Shaping a nanobody against an XRE family regulator

Our target is an XRE family transcriptional regulator from Eubacterium, or possibly one domain of it. Here is its sequence: MDKKFEIGNKIREIRIKKNISVFELAYRTKTSQSHIYQIEGGAQNMSIELLFKIADTLETDPNTILGVKNTVASVDEALNELPFEMKSKLSVLFGAMINQIKEQETTN

And here is the nanobody we start from: QVQLQESGGGLVQAGGSLRLSCAASGSSVRGNIMTWYRQAPGKQREWVATMDERGGLFYASSVEGRFTLSRDNAKNTVYLQMNSLKPEDTAVYYCNLKERIRSYWGQGTQVTVSS

Modelled complex:
Amino acid sequence: MDKKFEIGNKIREIRIKKNISVFELAYRTKTSQSHIYQIEGGAQNMSIELLFKIADTLETDPNTILGVKNTVASVDEALNELPFEMKSKLSVLFGAMINQIKEQETTN
Amino acid sequence: QVQLQESGGGLVQAGGSLRLSCAASGSSVRGNIMTWYRQAPGKQREWVATMDERGGLFYASSVEGRFTLSRDNAKNTVYLQMNSLKPEDTAVYYCNLKERIRSYWGQGTQVTVSS
């Protein structure tokens, strides 16, 4: 199963459980209903910015949407099970994501 | 002016079946989110099942495989077919219609499952 399909289905499940329409999610995240449908169906990537807007609107954290446990211990456990080269690449990626989010918050 | 009327509740023995209806007026069951919730005495309201804007069906794990949502667009009504009922399913069942950002509730229908 494609990772995009898993993430999209998770967004849809959370949205449905919180009784939030596609209209409302699109409106509050400043995107189109078509884009939300594509993301939920796994047909479209979403930006890190949109991921955080969706998480905020759904009152959940991005790790729940991504299917990662929301604890430092669980992330550390998963990283320790990887080969060193992959662990190193993921650590750099997570750091870059965090820094990019921080910089976006200060621009504007 | 959106109104929802639930019906079909009643008393049934464990293992039995009931079909709940939610008839809508003032808005359409097609193209909106239709959700069933239930609330047992002394407990918080619990999500049961949803039909989303495109007809996608979602069920709580406690009812999946036993409950089935359906819709009749001509009657502007959604149905919850409840099979293999258990005493734990005893509750007041509420229908909800979500139209864009607005949410509308029915009055509820009592379902009682005896052992």

The site runs from a target helix carrying R12, R15 and I16, through a loop from N19 to S21, onto a helical surface that includes F23, E24 and Y37. We number each chain sequentially, with no antibody scheme. Every structure and outcome you will meet is a computed prediction, untested at the bench. Each mutant is built on, and compared with, the best design so far, which I call the template.

1. We begin with I33→V + R54→K. In the binder, I33 of CDR1 rests against target S21, and R54 of CDR2 against target Y37. The pair is predicted to be strongly unfavorable for binding. No reliable pose emerges, so we cannot say why such conservative substitutions cost so much.

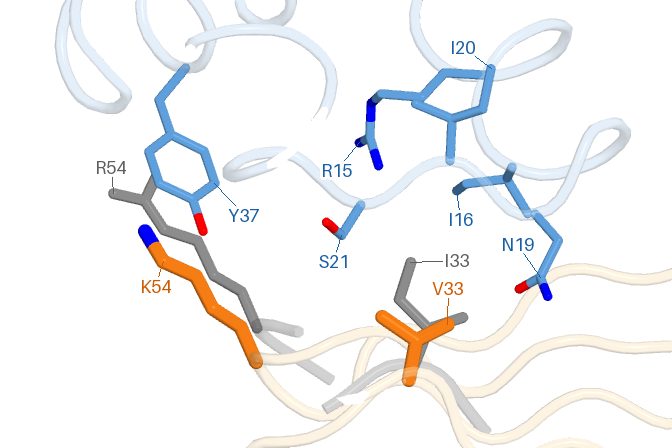
I33→V + R54→K, with old side chains gray, new ones orange, and target residues, including S21 and Y37, blue. Each close-up shows one of several predicted models, with close polar atoms joined by dashes; the discussion ignores those that don't recur across predictions.

2. Now take D52→S + R100→Q. Binder D52 in CDR2 forms a salt bridge with target R12, while R100 in CDR3 lies against target F23 and hydrogen-bonds through its backbone to S21. The prediction: a much worse binder. Its placement is uncertain; losing the charge opposite R12 is a plausible cause, though not an isolated one.

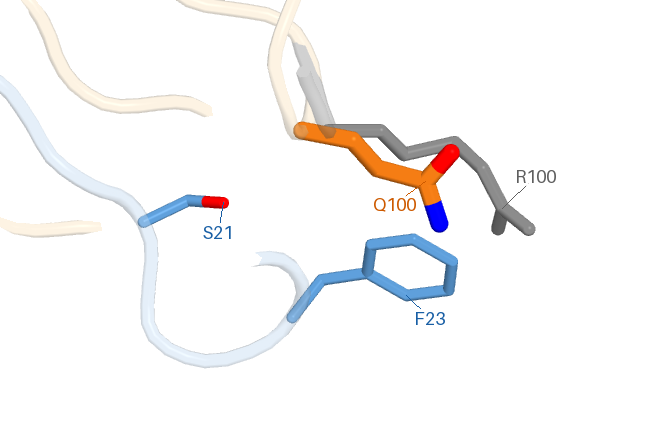
R100→Q, overlaid on the template's pose, beside target S21 and F23.

3. Consider I33→V + G56→A, where I33 meets target S21 and G56, in CDR2, grazes target R12. If we make these substitutions, the nanobody is expected to bind far worse. V33 hardly reaches S21, and A56 has no lasting contact. The binder's own Y37 and W47 gain contacts with target N19 and I16, but the salt bridges from D52 to target R12 and E53 to target R15 disappear, suggesting that CDR2 shifts.

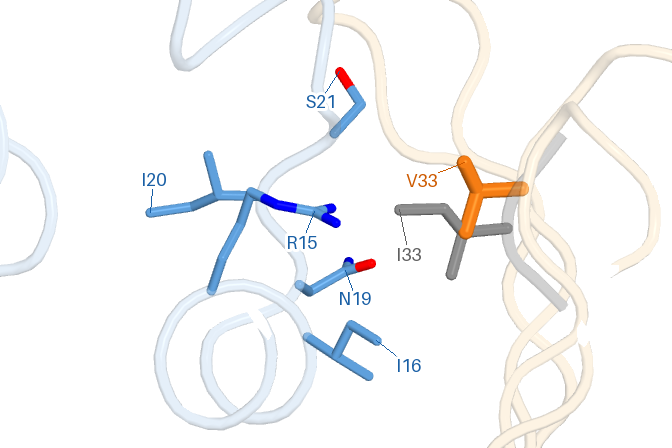
I33→V among target I16, N19, I20 and S21.

4. Next is T50→R + F58→Y, both in CDR2. T50 sits against target I16, and F58 covers target R12 and I16. Predicted binding goes sharply downward. We have no trustworthy pose, but a long, charged arginine would seem a poor neighbor for a hydrophobic isoleucine.

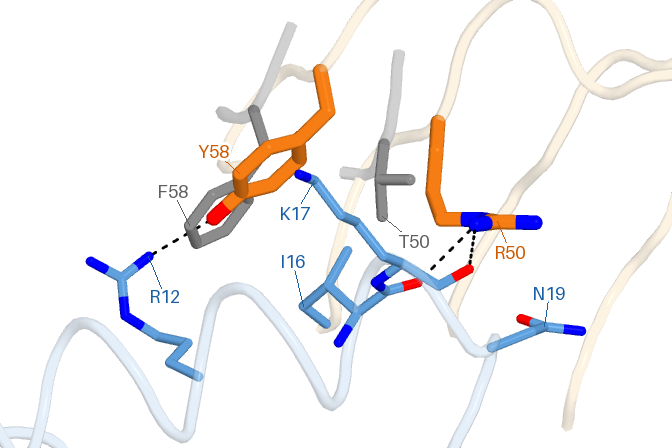
T50→R + F58→Y with target R12, I16, K17 and N19.

5. With R54→G + F58→S, we replace the side chains lying on target Y37 and on target R12 and I16. This is modelled as highly unfavorable for binding. G54 keeps no stable contact, and S58 only brushes R12 and I16. Lost packing probably explains it, though we cannot divide the cost between the positions.

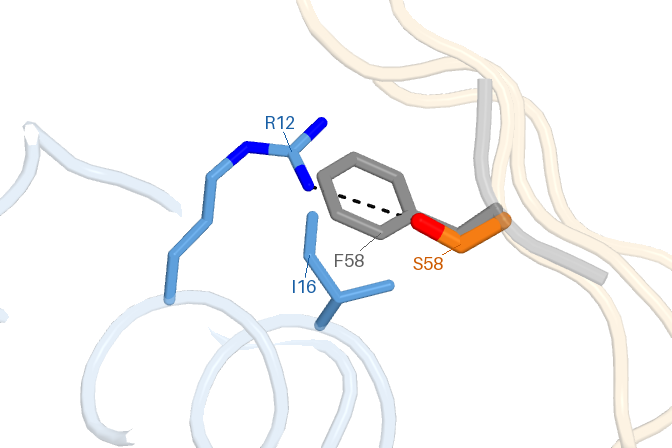
F58→S beside target R12 and I16.

6. Turn to T35→I + E53→K. T35 in CDR1 just reaches target N19. E53 in CDR2 pairs with target R15, leans on target V22 and hydrogen-bonds to its backbone. The computed verdict: a far worse binder. No dependable pose is found; putting a positive charge where an acid faced R15 may well cause repulsion.

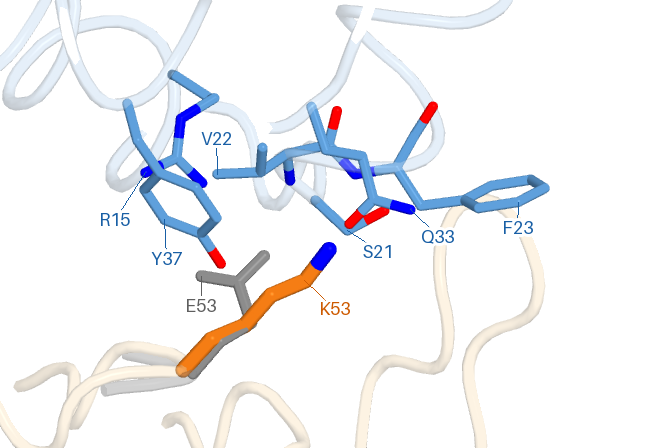
E53→K, placed on the template's pose, near target R15, V22 and Y37.

7. In T35→L + F58→W, we again alter the light contact with target N19, along with the ring over target R12 and I16. With these changes, the nanobody is predicted to bind much more weakly. The complex is poorly defined, so crowding by the larger side chains is only a guess.

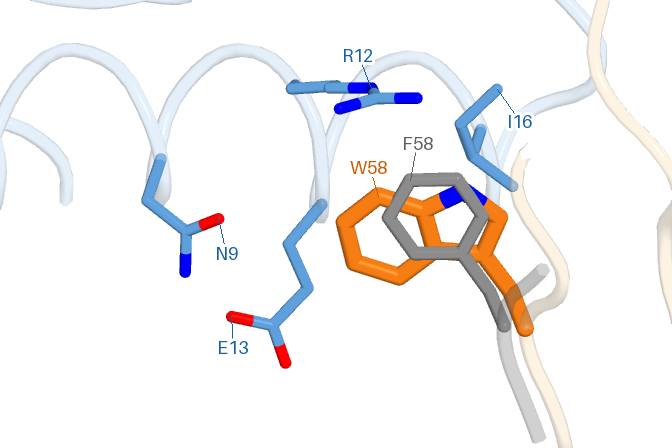
F58→W with target N9, R12, E13 and I16.

8. R54→Q + R100→L replaces the arginines lying against target Y37 and F23. The predicted direction for binding is downward. Yet Q54 and L100 keep those contacts, and the backbone hydrogen bond to target S21 survives. The contacts do not explain this result.

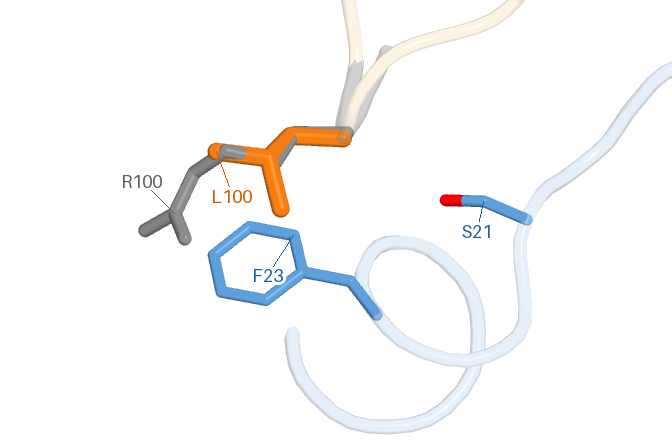
R100→L beside target S21 and F23.

9. Now I33→L + I101→M. I33 touches target S21, and I101 in CDR3 touches target F23 and E24. The combination is predicted to be favorable for binding, and becomes our template. L33 spreads across target N19, I20 and S21, and M101 adds target Y27, although binder K98 stops packing against N19. Leucine's branching farther from the backbone and methionine's flexible length may cover more surface; either or both could be responsible.

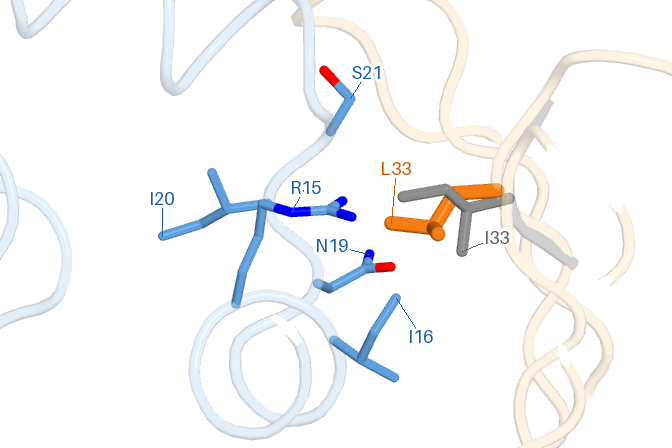
I33→L alongside target N19, I20 and S21.

10. On that template we try D52→N + R100→N, changing the partner of target R12 and the residue that meets target S21 and F23. The expected result: a much poorer binder. There is no convincing pose. Asparagine has roughly aspartate's shape without its charge, so the salt bridge is again a suspect, though position 100 changes too.

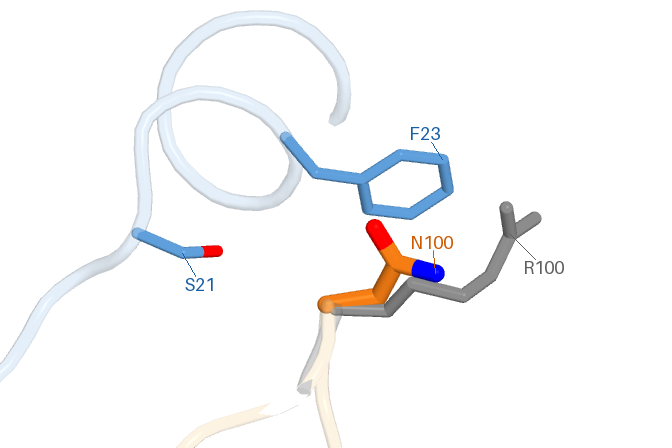
R100→N, superimposed on the template's pose, with target S21 and F23.

11. Take L33→V + R100→K. L33 spans target N19 to S21, and R100 contacts target S21 and F23. If both are made, we predict weaker binding. K100 preserves arginine's contacts, but V33 reaches only S21, and binder E53 loses its salt bridge to target R15. Every mutant with V33 has fared worse, hinting that valine is too short, although it never appears alone.

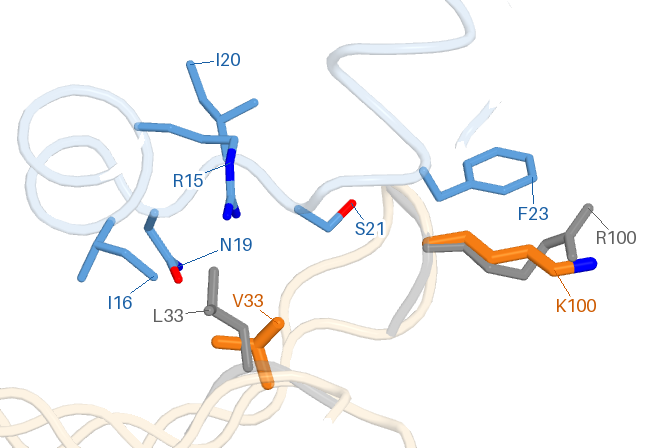
L33→V + R100→K with target R15, N19, S21 and F23.

12. Then comes L33→I + F58→L, with L33 lying along the target loop and F58 on target R12 and I16. Predicted binding shows essentially no movement, and we keep the template. I33 contacts only S21, L58 touches target E13 and I16, and binder K98 regains its packing against target N19. An aromatic ring at 58 seems dispensable, though opposing effects could be cancelling.

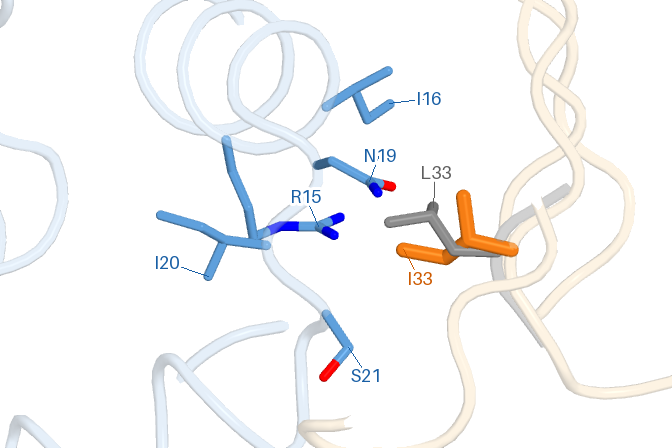
L33→I next to target N19, I20 and S21.

13. L33→F + D52→N changes that same loop contact and the salt bridge to target R12. Together they are computed to be very unfavorable for binding. With no reliable placement, we can only suspect the ring's bulk, the missing charge, or both.

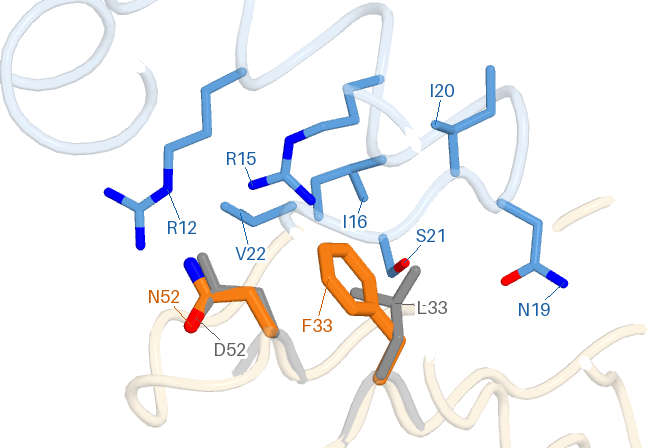
L33→F + D52→N, overlaid on the template's pose, near target R12, N19 and S21.

14. Look at T50→M + R100→L. T50 contacts target I16, and R100 contacts target S21 and F23. The prediction: a far weaker binder. The pose is unresolved. Since L100 could hold its contacts in mutant 8, and mutant 4 also lengthened residue 50, I suspect that space beside I16 is tight.

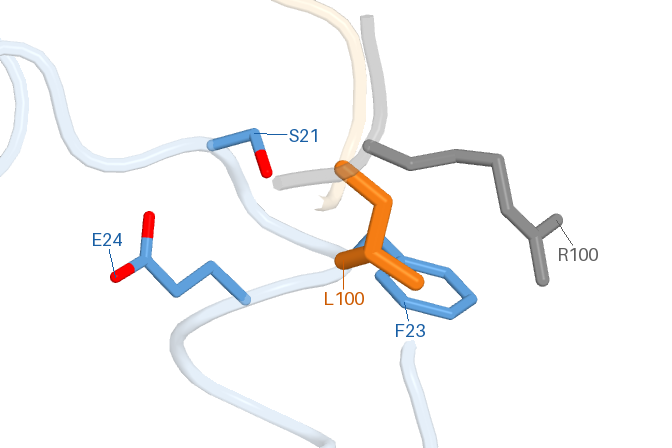
R100→L, set onto the template's pose, with target S21, F23 and E24.

15. Consider L57→P + F58→L in CDR2. L57 has no persistent target contact, while F58 covers target R12 and I16. If we make this pair, the nanobody is expected to bind better, so it becomes the template. P57 grazes R12, L58 lies on target E13 and I16, and the backbone of binder G56 gains a hydrogen bond to R12. Binder K98 again packs against target N19, while L33 loses target I20. L58 did not bring that hydrogen bond in mutant 12, so proline may be setting the backbone's shape.

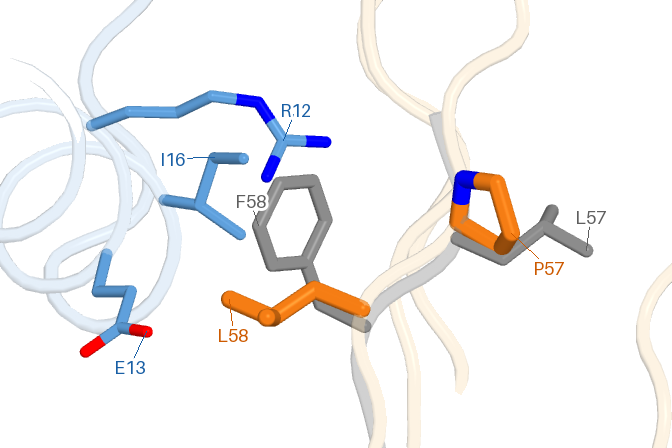
L57→P + F58→L beside target R12, E13 and I16.

16. L33→I + M101→I restores the starting residues at these positions. L33 currently touches target N19 and S21, and M101 touches target F23, E24 and Y27. Predicted binding heads steeply downward. I33 gives up N19 and I101 gives up Y27, supporting the idea that this pair's reach matters, without separating their contributions.

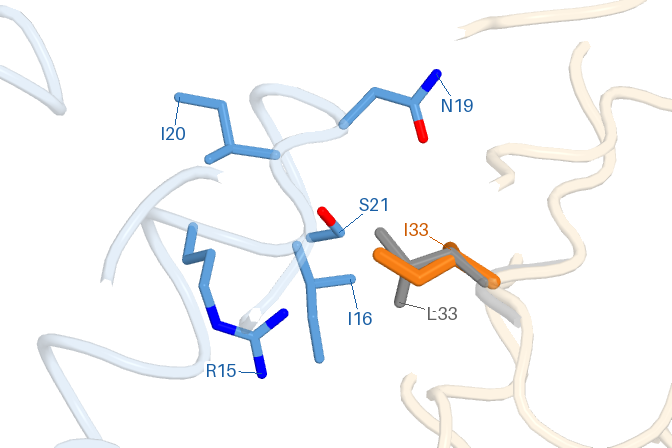
L33→I among target I16, N19, I20 and S21.

Our best design is therefore mutant 15, carrying I33→L + L57→P + F58→L + I101→M. It is predicted to bind far better than the starting nanobody, and its interface is modelled with confidence. Its sequence is: QVQLQESGGGLVQAGGSLRLSCAASGSSVRGNLMTWYRQAPGKQREWVATMDERGGPLYASSVEGRFTLSRDNAKNTVYLQMNSLKPEDTAVYYCNLKERMRSYWGQGTQVTVSS

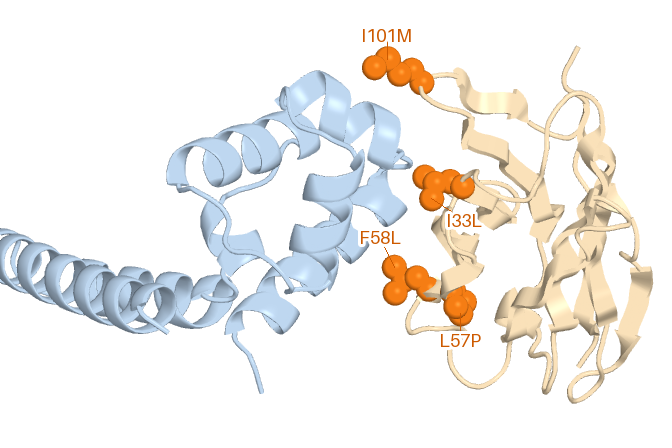
The final complex, with the target pale blue, the binder pale orange, and side chains that differ from the start as orange spheres.

So what does this target want? Remembering that the substitutions always come in pairs, we can say that the predictions favor acids at binder positions 52 and 53, facing target R12 and R15, and arginines at 54 and 100, against target Y37 and F23. They favor hydrophobic reach, with L33 on the target loop and M101 extending to target Y27, and they favor P57 with L58 beside the helix bearing R12, along with a compact T50. Binder W47 on target K17, N96 on N19, and K98 on N19 and E24 complete the interface, although none is varied here.

The predictions argue against removing or reversing those acidic charges, placing long side chains at 50, shrinking 54 and 58 to very small residues, or putting valine at 33. The favored surface keeps its salt bridges and surrounds them with closely fitted hydrophobic side chains.